# Design review: a nanobody against a cyanobacterial flavin reductase

The target is a flavin reductase from unclassified Cyanobacteriota. All structures here are computer models, and all effects on binding are predicted from them rather than measured.

Target sequence: MSTTVGQQAPETFAKALGRVASGIYIISTGRLPDAQGMLTSWVMQAGFEPPQLTIAVARERSILPKLAVGSMLVVNILGEQSNELMKPFVKTQDNAFESLSTEQNEFGVILKDAVAFLNAEVKDQWVLGDHVVLQCLVHEGKMLREDIQPWVHVRKNGFNY

Starting nanobody: QVQLVESGGGSVQAGGSLRLSCAASGNISNINSMGWFRQGPGKEREGVASIDTGDGFTYYTDSVKGRFTISQDNAKNTIYLQMNSLKPEDTAMYFCAGFEVVRNSDGRRRLVWYWGRGTQVTVSS

Predicted complex (target, then binder):
């Protein structure tokens, strides 16, 4: 039996929460020129058989209504020193992909300078407070830059991205 | 069928206030969340604020925290967005939106979205 009585105020554990490390990703869906992307750190492997991920998407993100069950998406895994890949996605904008080297497939848009990509399908959507967690089935993927380490991201305050 | 109808948009000077309303009608008993998205010139549509219709818990995007307040009047099936301290960057078409959570036979969940036609908010400097 668990209880929430006496739970610490959020600010008292903000630093500790920020130490839940993550990667850095650009997820994409749709077809150019209308494809949409989102910078996110909250992608986690959720199983081997079948291979699957969870992706947490804030309720206010413009991409969320486009990630319905059955939607296809690409998870682009960013490497260290990939600031130029991140910049177009820091703020919502229509032309995010125009400055980047890309490839279109039936799942979405691949960033050619990423470390790797995974082609995935949304199978379930779970509303968890201020985020919707997507369960995604991984269909396929490919390494692109084996010489670059995936980015590891930590935060000073776990109530910020 | 669910219909969402926005009202209350208009023009205002920077620093001013506006209150948007969104009335829901039709088969609305299953709506789990209602809120506001906005789309400024040349930008993608973004979420602004939302409220869970059952427990009334609210969520805000960072750029509006402390300035905007979402609320609901369950008797009128209406949500409101009180927008204070408006800035030129708040200029956008504001869309009421909502979703219901539908369960499949296997227990998996999906969101079904409903959208209003939008109401324009213009904030001049």
């Amino acid at each position: 039996m668990s209880t929430t009585v006496g739970q610490q105020a959020p600010e008292t554990f903000a630093k500790a929460l920020g130490r839940v490390a993550s990667g850095i990703y650009i997820i994409s869906t749709g077809r150019l020129p209308d494809a949409q992307g989102m910078l996110t750190s909250w992608v986690m492997q959720a199983g081997f058989e079948p291979p699957q991920l969870t992706i947490a998407v804030a309720r206010e993100r413009s991409i969320l209504p486009k990630l319905a069950v059955g939607s296809m998406l690409v998870v682009n895994i960013l490497g260290e020193q990939s600031n130029e890949l991140m910049k177009p996605f820091v703020k919502t904008q229509d032309n995010a992909f125009e400055s980047l080297s890309t490839e279109q497939n039936e799942f979405g848009v691949i960033l050619k300078d990423a470390v790797a990509f995974l082609n995935a399908e949304v199978k379930d959507q779970w509303v968890l407070g201020d985020h919707v967690v997507l369960q995604c089935l991984v269909h396929e993927g490919k390494m692109l830059r084996e010489d670059i380490q995936p980015w590891v991201h930590v935060r000073k305050n776990g109530f910020n991205y | 069928q669910v219909q969402l109808v926005e009202s209350g948009g208009g023009s205002v000077q920077a620093g001013g206030s506006l209150r948007l309303s969104c009335a829901a009608s039709g088969n609305i008993s299953n709506i789990n969340s209602m809120g506001w998205f906005r789309q400024g010139p040349g930008k993608e549509r973004e979420g602004v604020a939302s409220i869970d219709t059952g427990d009334g818990f609210t969520y805000y995007t960072d750029s509006v925290k402390g300035r905007f307040t979402i609320s609901q009047d369950n008797a009128k099936n209406t949500i409101y967005l009180q927008m204070n301290s408006l800035k030129p960057e708040d200029t956008a078409m504001y869309f009421c939106a909502g979703f219901e959570v539908v369960r499949n036979s296997d227990g998996r969940r999906r969101l079904v979205w409903y959208w209003g036609r939008g109401t324009q908010v213009t904030v001049s400097s």

Residues are numbered sequentially along each chain, not by an antibody scheme.

The nanobody lays CDR3 along a target strand, where binder Arg109 and Leu111 hydrogen-bond to target Asp124 and Gln125. Binder Trp113 and Trp115 cover target Pro65 in a nearby helix. CDR1 and CDR2 meet the loop carrying target Arg59, while framework residues Glu44, Arg45 and Gly47 bond around target Glu60 and Ser62. This design is the first lead, and each step modifies whichever design currently leads.

## CDR3 and the target strand

Step 1 is S33R/R109L. Binder Ser33 hydrogen-bonds to target Arg59, while Arg109 forms a salt bridge with target Asp124 and pairs backbones with target Gln125. With the current lead as the baseline, the pair sharply lowers predicted affinity. The variant cannot be placed reliably on the target. Charge repulsion at target Arg59 and loss of the salt bridge are both plausible causes.

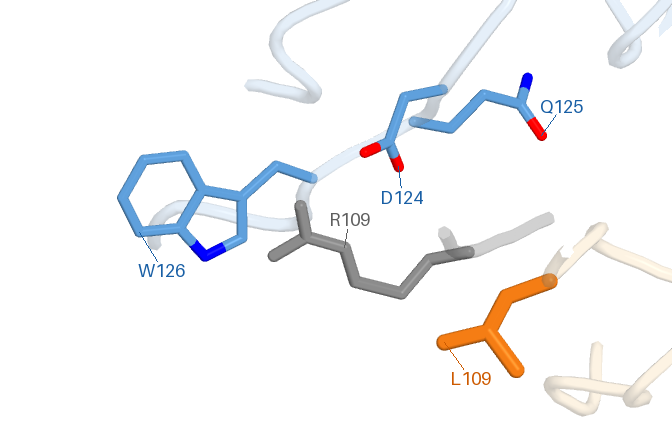
R109L is laid onto the earlier pose near target Asp124, Gln125 and Trp126, with the old side chain gray, the new one orange and target residues blue. Here and below, any dashes link polar atoms that lie close in one sampled model; the text counts only contacts that most of the models share.

Step 2 makes R108H/R110P/W113N. Binder Arg108 lies against target Lys123 and Asp124, Arg110 against target Val69, and Trp113 against target Leu64 and Pro65. The combination is predicted to make the binder far inferior to the current lead. No dependable pose emerges. Proline may distort CDR3, and asparagine would cover the helix poorly, but the effects cannot be separated.

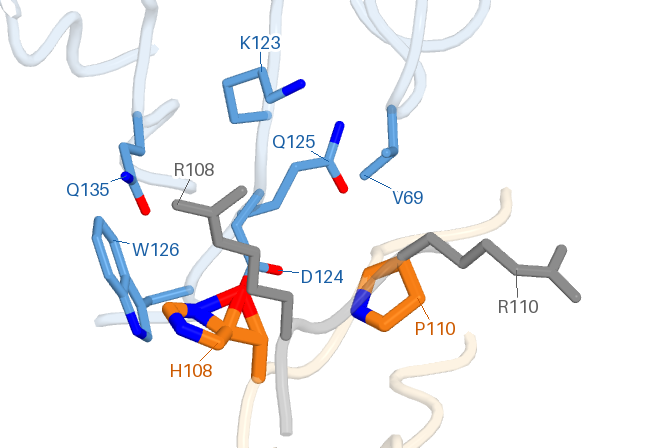
R108H and R110P are shown with target Val69, Lys123, Asp124 and Gln125.

Step 3 is F99E/R108K/R109N. Binder Phe99 touches target Val127, and the two arginines run along target Lys123 to Gln125. Introducing these replacements is expected to lower binding greatly. The binding geometry is uncertain, though an acid beside a valine and the removal of a salt bridge could each be costly.

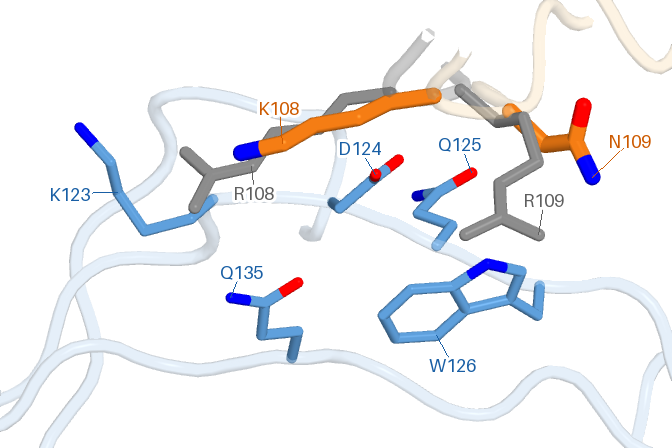
R109N and R108K appear beside target Lys123 through Trp126.

## The loops at target Val69 and Arg59

Step 4 tries F57I/R110N. Binder Phe57 has no consistent partner, and Arg110 rests on target Val69. Relative to the current lead, the pair raises predicted affinity, and both replacements are carried forward. Binder Asn110 keeps the packing and adds a hydrogen bond to the backbone of target Val69, while Ile57 makes no stable contact. The short amide's new bond is the likelier explanation, although it is not tested alone.

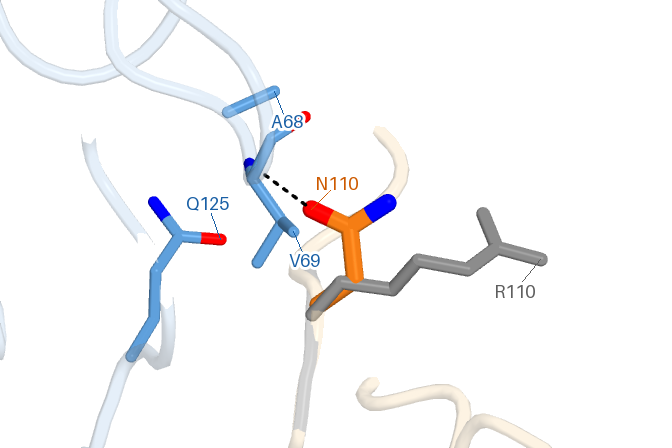
R110N is shown with target Ala68, Val69 and Gln125.

Step 5, S33I, removes the binder hydroxyl that bonds to target Arg59. In modelled binding, the variant is far inferior to the current lead. Ile33 presses against that arginine, which gains hydrogen bonds to binder Ser50 and Ile57 but loses its salt bridge to binder Asp52. Binder Tyr59 and Leu111 also lose packing on target Gly129 and Val127, respectively. A bulkier side chain here probably crowds the arginine and shifts its surroundings.

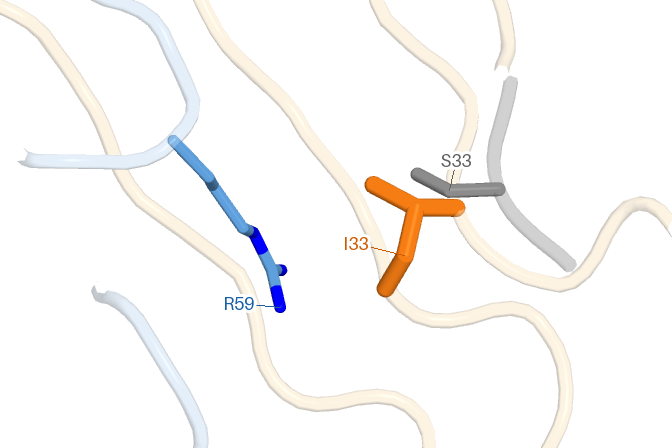
S33I is shown beside target Arg59.

Step 6 is N104L, at a CDR3 residue that only grazes target Val69. Introducing it is predicted to raise binding, and it joins the lead. Leu104 now sits against the valine, probably because its hydrocarbon side chain suits that nonpolar surface better than an amide does.

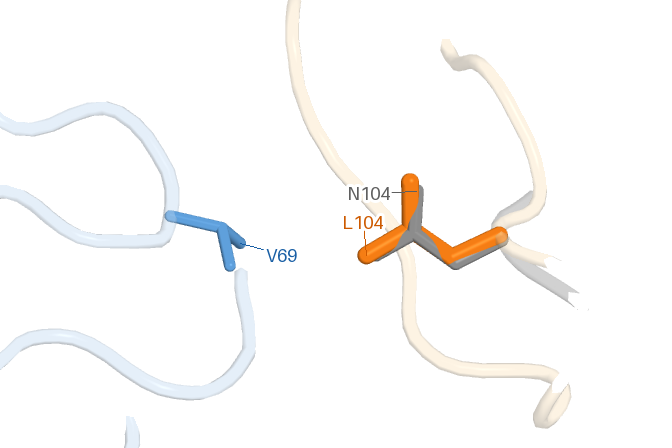
N104L is shown beside target Val69.

## CDR3 across the helix and strand

Step 7 combines F99I/N110D/W113Y. Binder Phe99 touches target Val127, Asn110 bonds to target Val69, and Trp113 spans target Leu64 and Pro65. Against the current lead, computed affinity falls steeply. Asp110 preserves the contacts of Asn110, and binder Ser50 gains a bond to target Arg59. However, Ile99 has no lasting contact, and Tyr113 reaches only the proline. Reduced hydrophobic coverage is a likely cause.

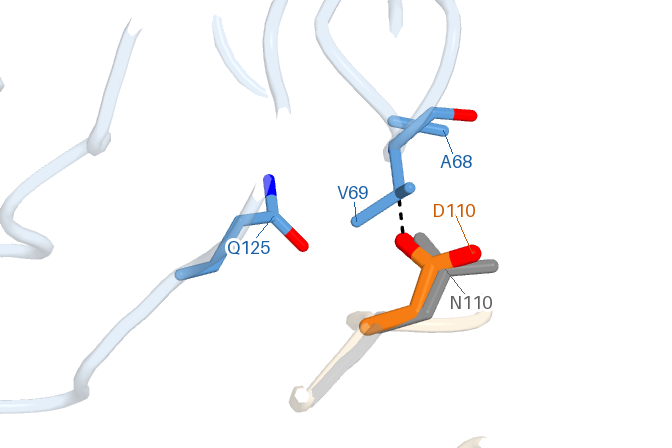
N110D is shown with target Ala68, Val69 and Gln125.

Step 8 is S33Q/R109K/W113G. Binder Ser33 meets target Arg59, Arg109 engages target Asp124 through Trp126, and Trp113 covers the helix. These replacements are predicted to leave the binder far behind the current lead. Modelling settles on no trustworthy arrangement. Glycine would strip away the helix packing, though either other change could contribute.

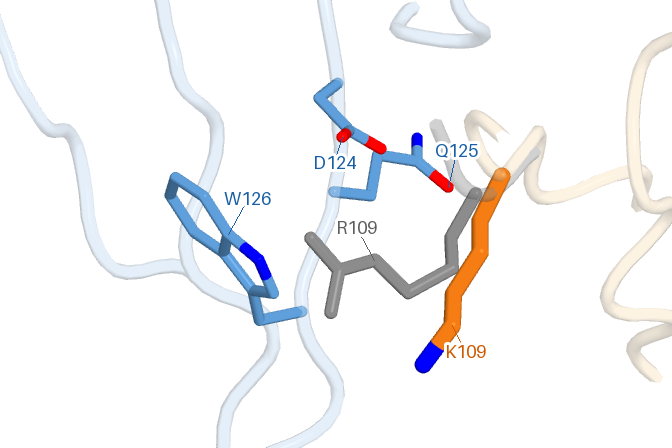
R109K appears with target Asp124, Gln125 and Trp126.

## The CDR1 and CDR2 side

Step 9, Y59W, enlarges a binder ring that lies against target Arg59, Gly129 and Asp130. Introducing it is expected to lower binding. Trp59 gives up those contacts and touches target Glu60 instead, suggesting that the indole is too large for the tyrosine's place.

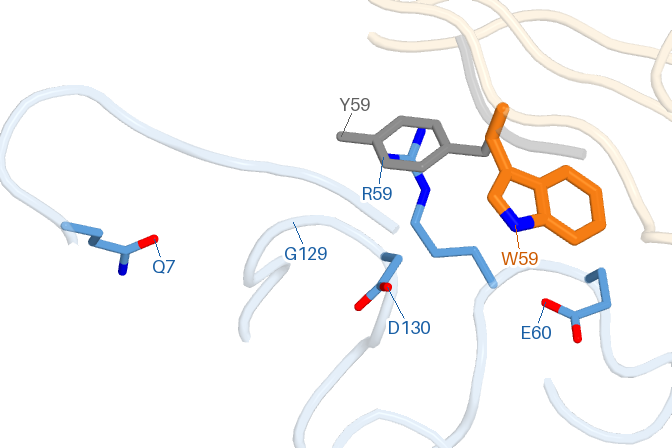
Y59W is shown among target Arg59, Glu60, Gly129 and Asp130.

Step 10, Y59K/R109K, replaces the same tyrosine and the binder arginine that pairs with target Asp124. Compared with the current lead, predicted affinity is much lower. Lys59 touches target Glu60 and forms a salt bridge with target Asp130. Lys109 keeps its backbone bonds but lacks the arginine's salt bridge, and binder Leu111 leaves target Val127. The new ion pair may not repay the losses along the strand, but neither replacement is isolated.

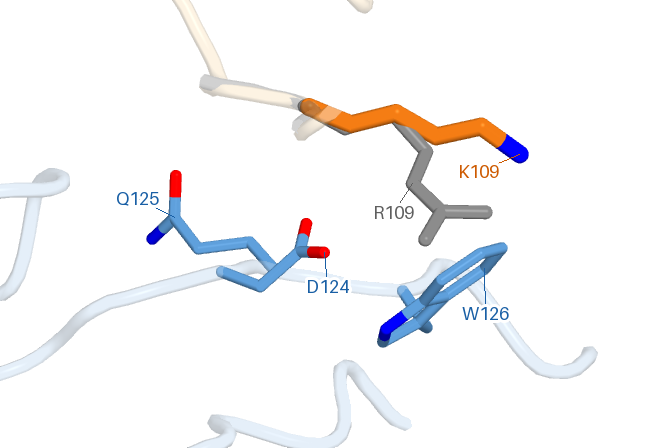
R109K is shown against target Asp124, Gln125 and Trp126.

Step 11 is I31L, at a CDR1 position with no regular target contact. Its predicted binding is on par with the current lead, so it is not adopted. Leu31 also stays clear of the target, which probably explains the tolerance.

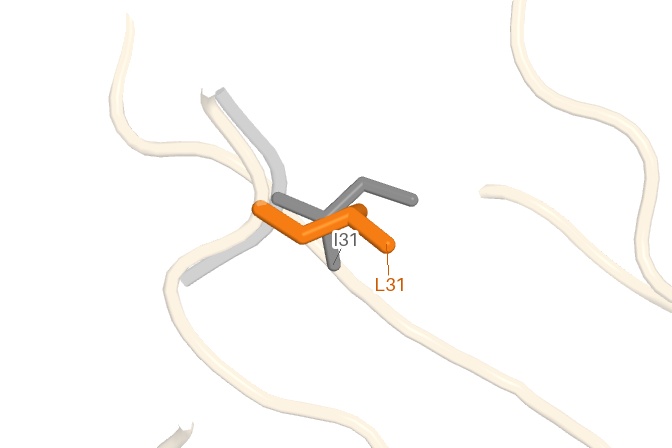
I31L is shown with no target residue near enough to draw.

Step 12, T58A, trims a CDR2 residue that likewise lacks a steady partner. Introducing it is expected to leave binding about the same, and the lead stands. Ala58 gains no lasting contact, so this side chain seems to contribute little.

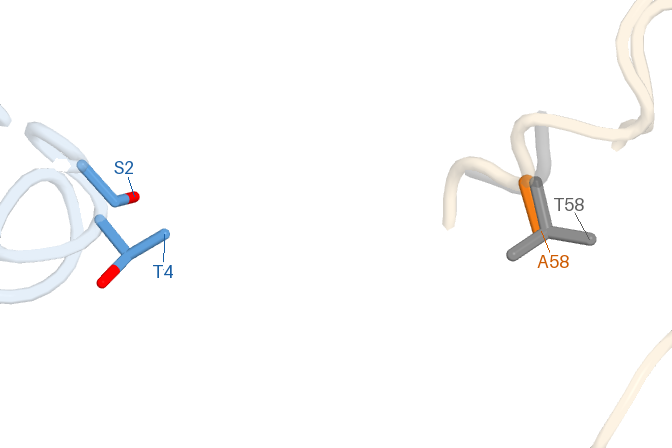
T58A is shown with target Ser2 and Thr4.

Step 13 makes D52N/T53I/Y59T. Binder Asp52 forms a salt bridge with target Arg59, Thr53 has no stable contact, and Tyr59 lies against target Arg59, Gly129 and Asp130. With the current lead as the baseline, the set raises predicted affinity and is carried forward. Thr59 hydrogen-bonds to target Glu60 and touches target Asp130, Asn52 only brushes target Arg59, and Ile53 remains unengaged.

The surroundings shift too. Binder Phe37, Lys43 and Glu46 gain packing on target Ser62, Asp94 and Thr92, respectively, while binder Ser33 and Gly47 lose their hydrogen bonds. A smaller residue at binder position 59 may let this face settle differently, but the gain belongs to the whole set.

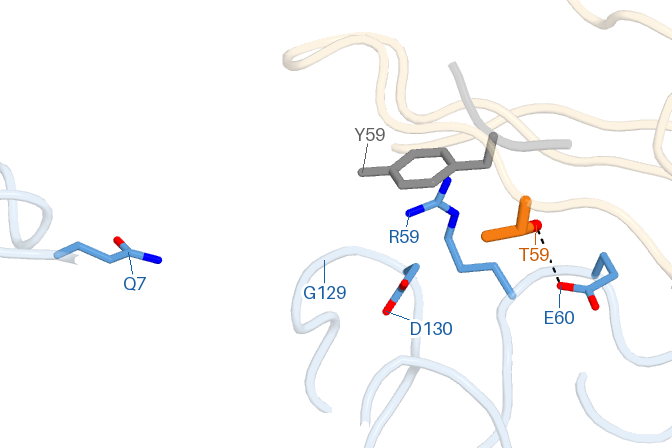
Y59T is shown among target Arg59, Glu60, Gly129 and Asp130.

## The strand and its neighboring loops

Step 14 is R109Y/W113V. Binder Arg109 engages target Asp124 through Trp126, and Trp113 covers target Leu64 and Pro65. The pair is predicted to make the binder far inferior to the current lead. There is no reliable pose to inspect, but tyrosine cannot form the salt bridge, and valine probably covers too little of the helix.

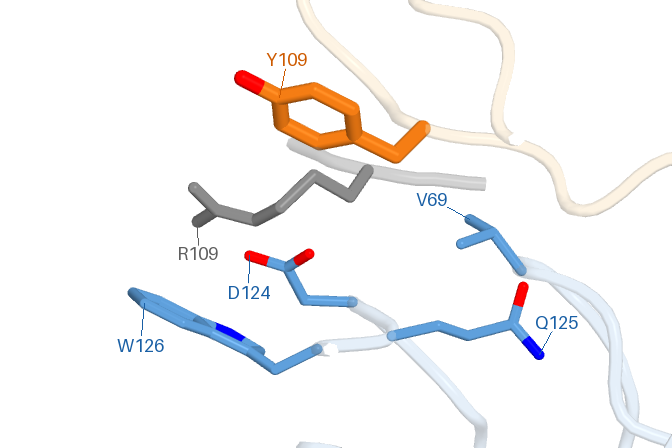
R109Y is laid onto the earlier pose near target Val69, Asp124, Gln125 and Trp126.

Step 15 tries N32L/I57Q/N110F. In the current lead, binder Asn32 touches target Val127, the Ile57 backbone bonds to target Arg59, and Asn110 bonds to target Val69. Introducing the set is expected to lower binding severely. Its placement is unresolved, so contacts cannot explain the result, although phenylalanine lacks the amide's capacity to hydrogen-bond.

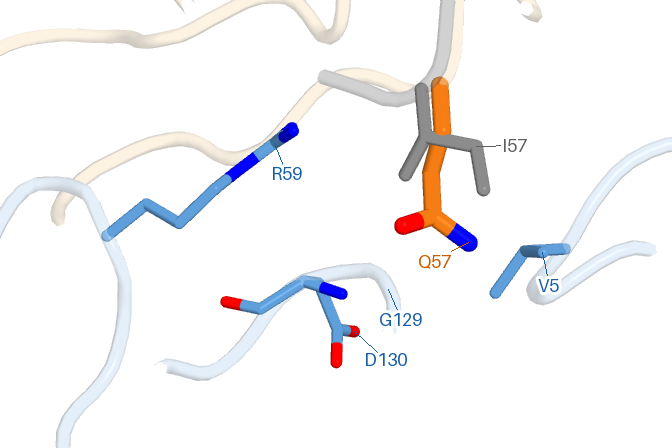
I57Q appears with target Val5, Arg59, Gly129 and Asp130.

Step 16, T59H, replaces the binder threonine that bonds to target Glu60 and touches target Asp130. Predicted affinity stays near that of the current lead, and threonine is retained. His59 keeps both partners and also reaches target His131 and Tyr161, hydrogen-bonding to the latter. The contacts do not explain why this wider reach brings no gain.

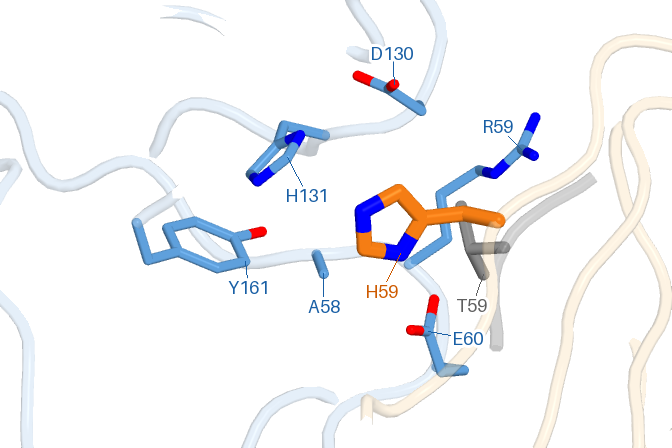
T59H is shown with target Glu60, Asp130, His131 and Tyr161.

## The whole interface

The best design is the lead from step 13, carrying D52N/T53I/F57I/Y59T/N104L/R110N. It is predicted to bind far better than the starting nanobody, and its interface is modelled with confidence.

Final sequence: QVQLVESGGGSVQAGGSLRLSCAASGNISNINSMGWFRQGPGKEREGVASINIGDGITTYTDSVKGRFTISQDNAKNTIYLQMNSLKPEDTAMYFCAGFEVVRLSDGRRNLVWYWGRGTQVTVSS

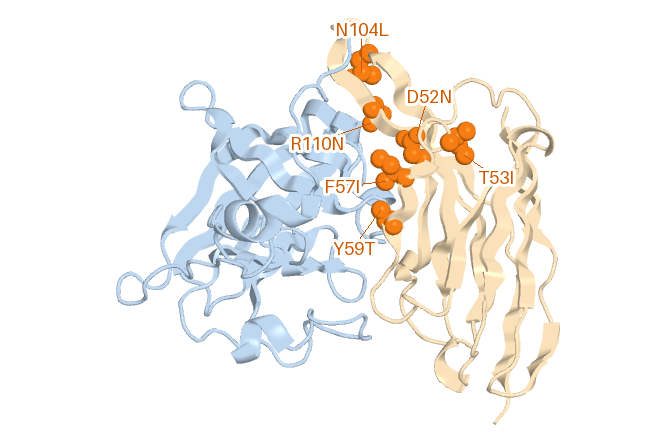
The final complex shows the target in pale blue and the binder in pale orange, with side chains that differ from the start as orange spheres.

The predictions favor a CDR3 that pairs with the target strand, keeping Arg109 opposite target Asp124, Phe99 on target Val127 and Trp113 over target Leu64 and Pro65. Every variant that replaces one of these three fares far worse, though always alongside other replacements. Target Val69 is best served by a hydrophobic Leu104, an individually supported gain, and apparently by a short hydrogen-bonding residue such as Asn110.

Around target Arg59 and Glu60, the models favor a small serine at binder position 33 and, alongside Asn52 and Ile53, a hydrogen-bonding threonine or histidine at position 59. The salt bridge to target Arg59 is dispensable in that setting, and binder framework residues 43 to 46 add contacts with target Ser62, Thr92 and Asp94. Binder positions 31 and 58 tolerate the mild replacements tried. The predictions argue against bulk at binder position 33, tryptophan at 59, and combinations that shrink the CDR3 aromatics or give up Arg109.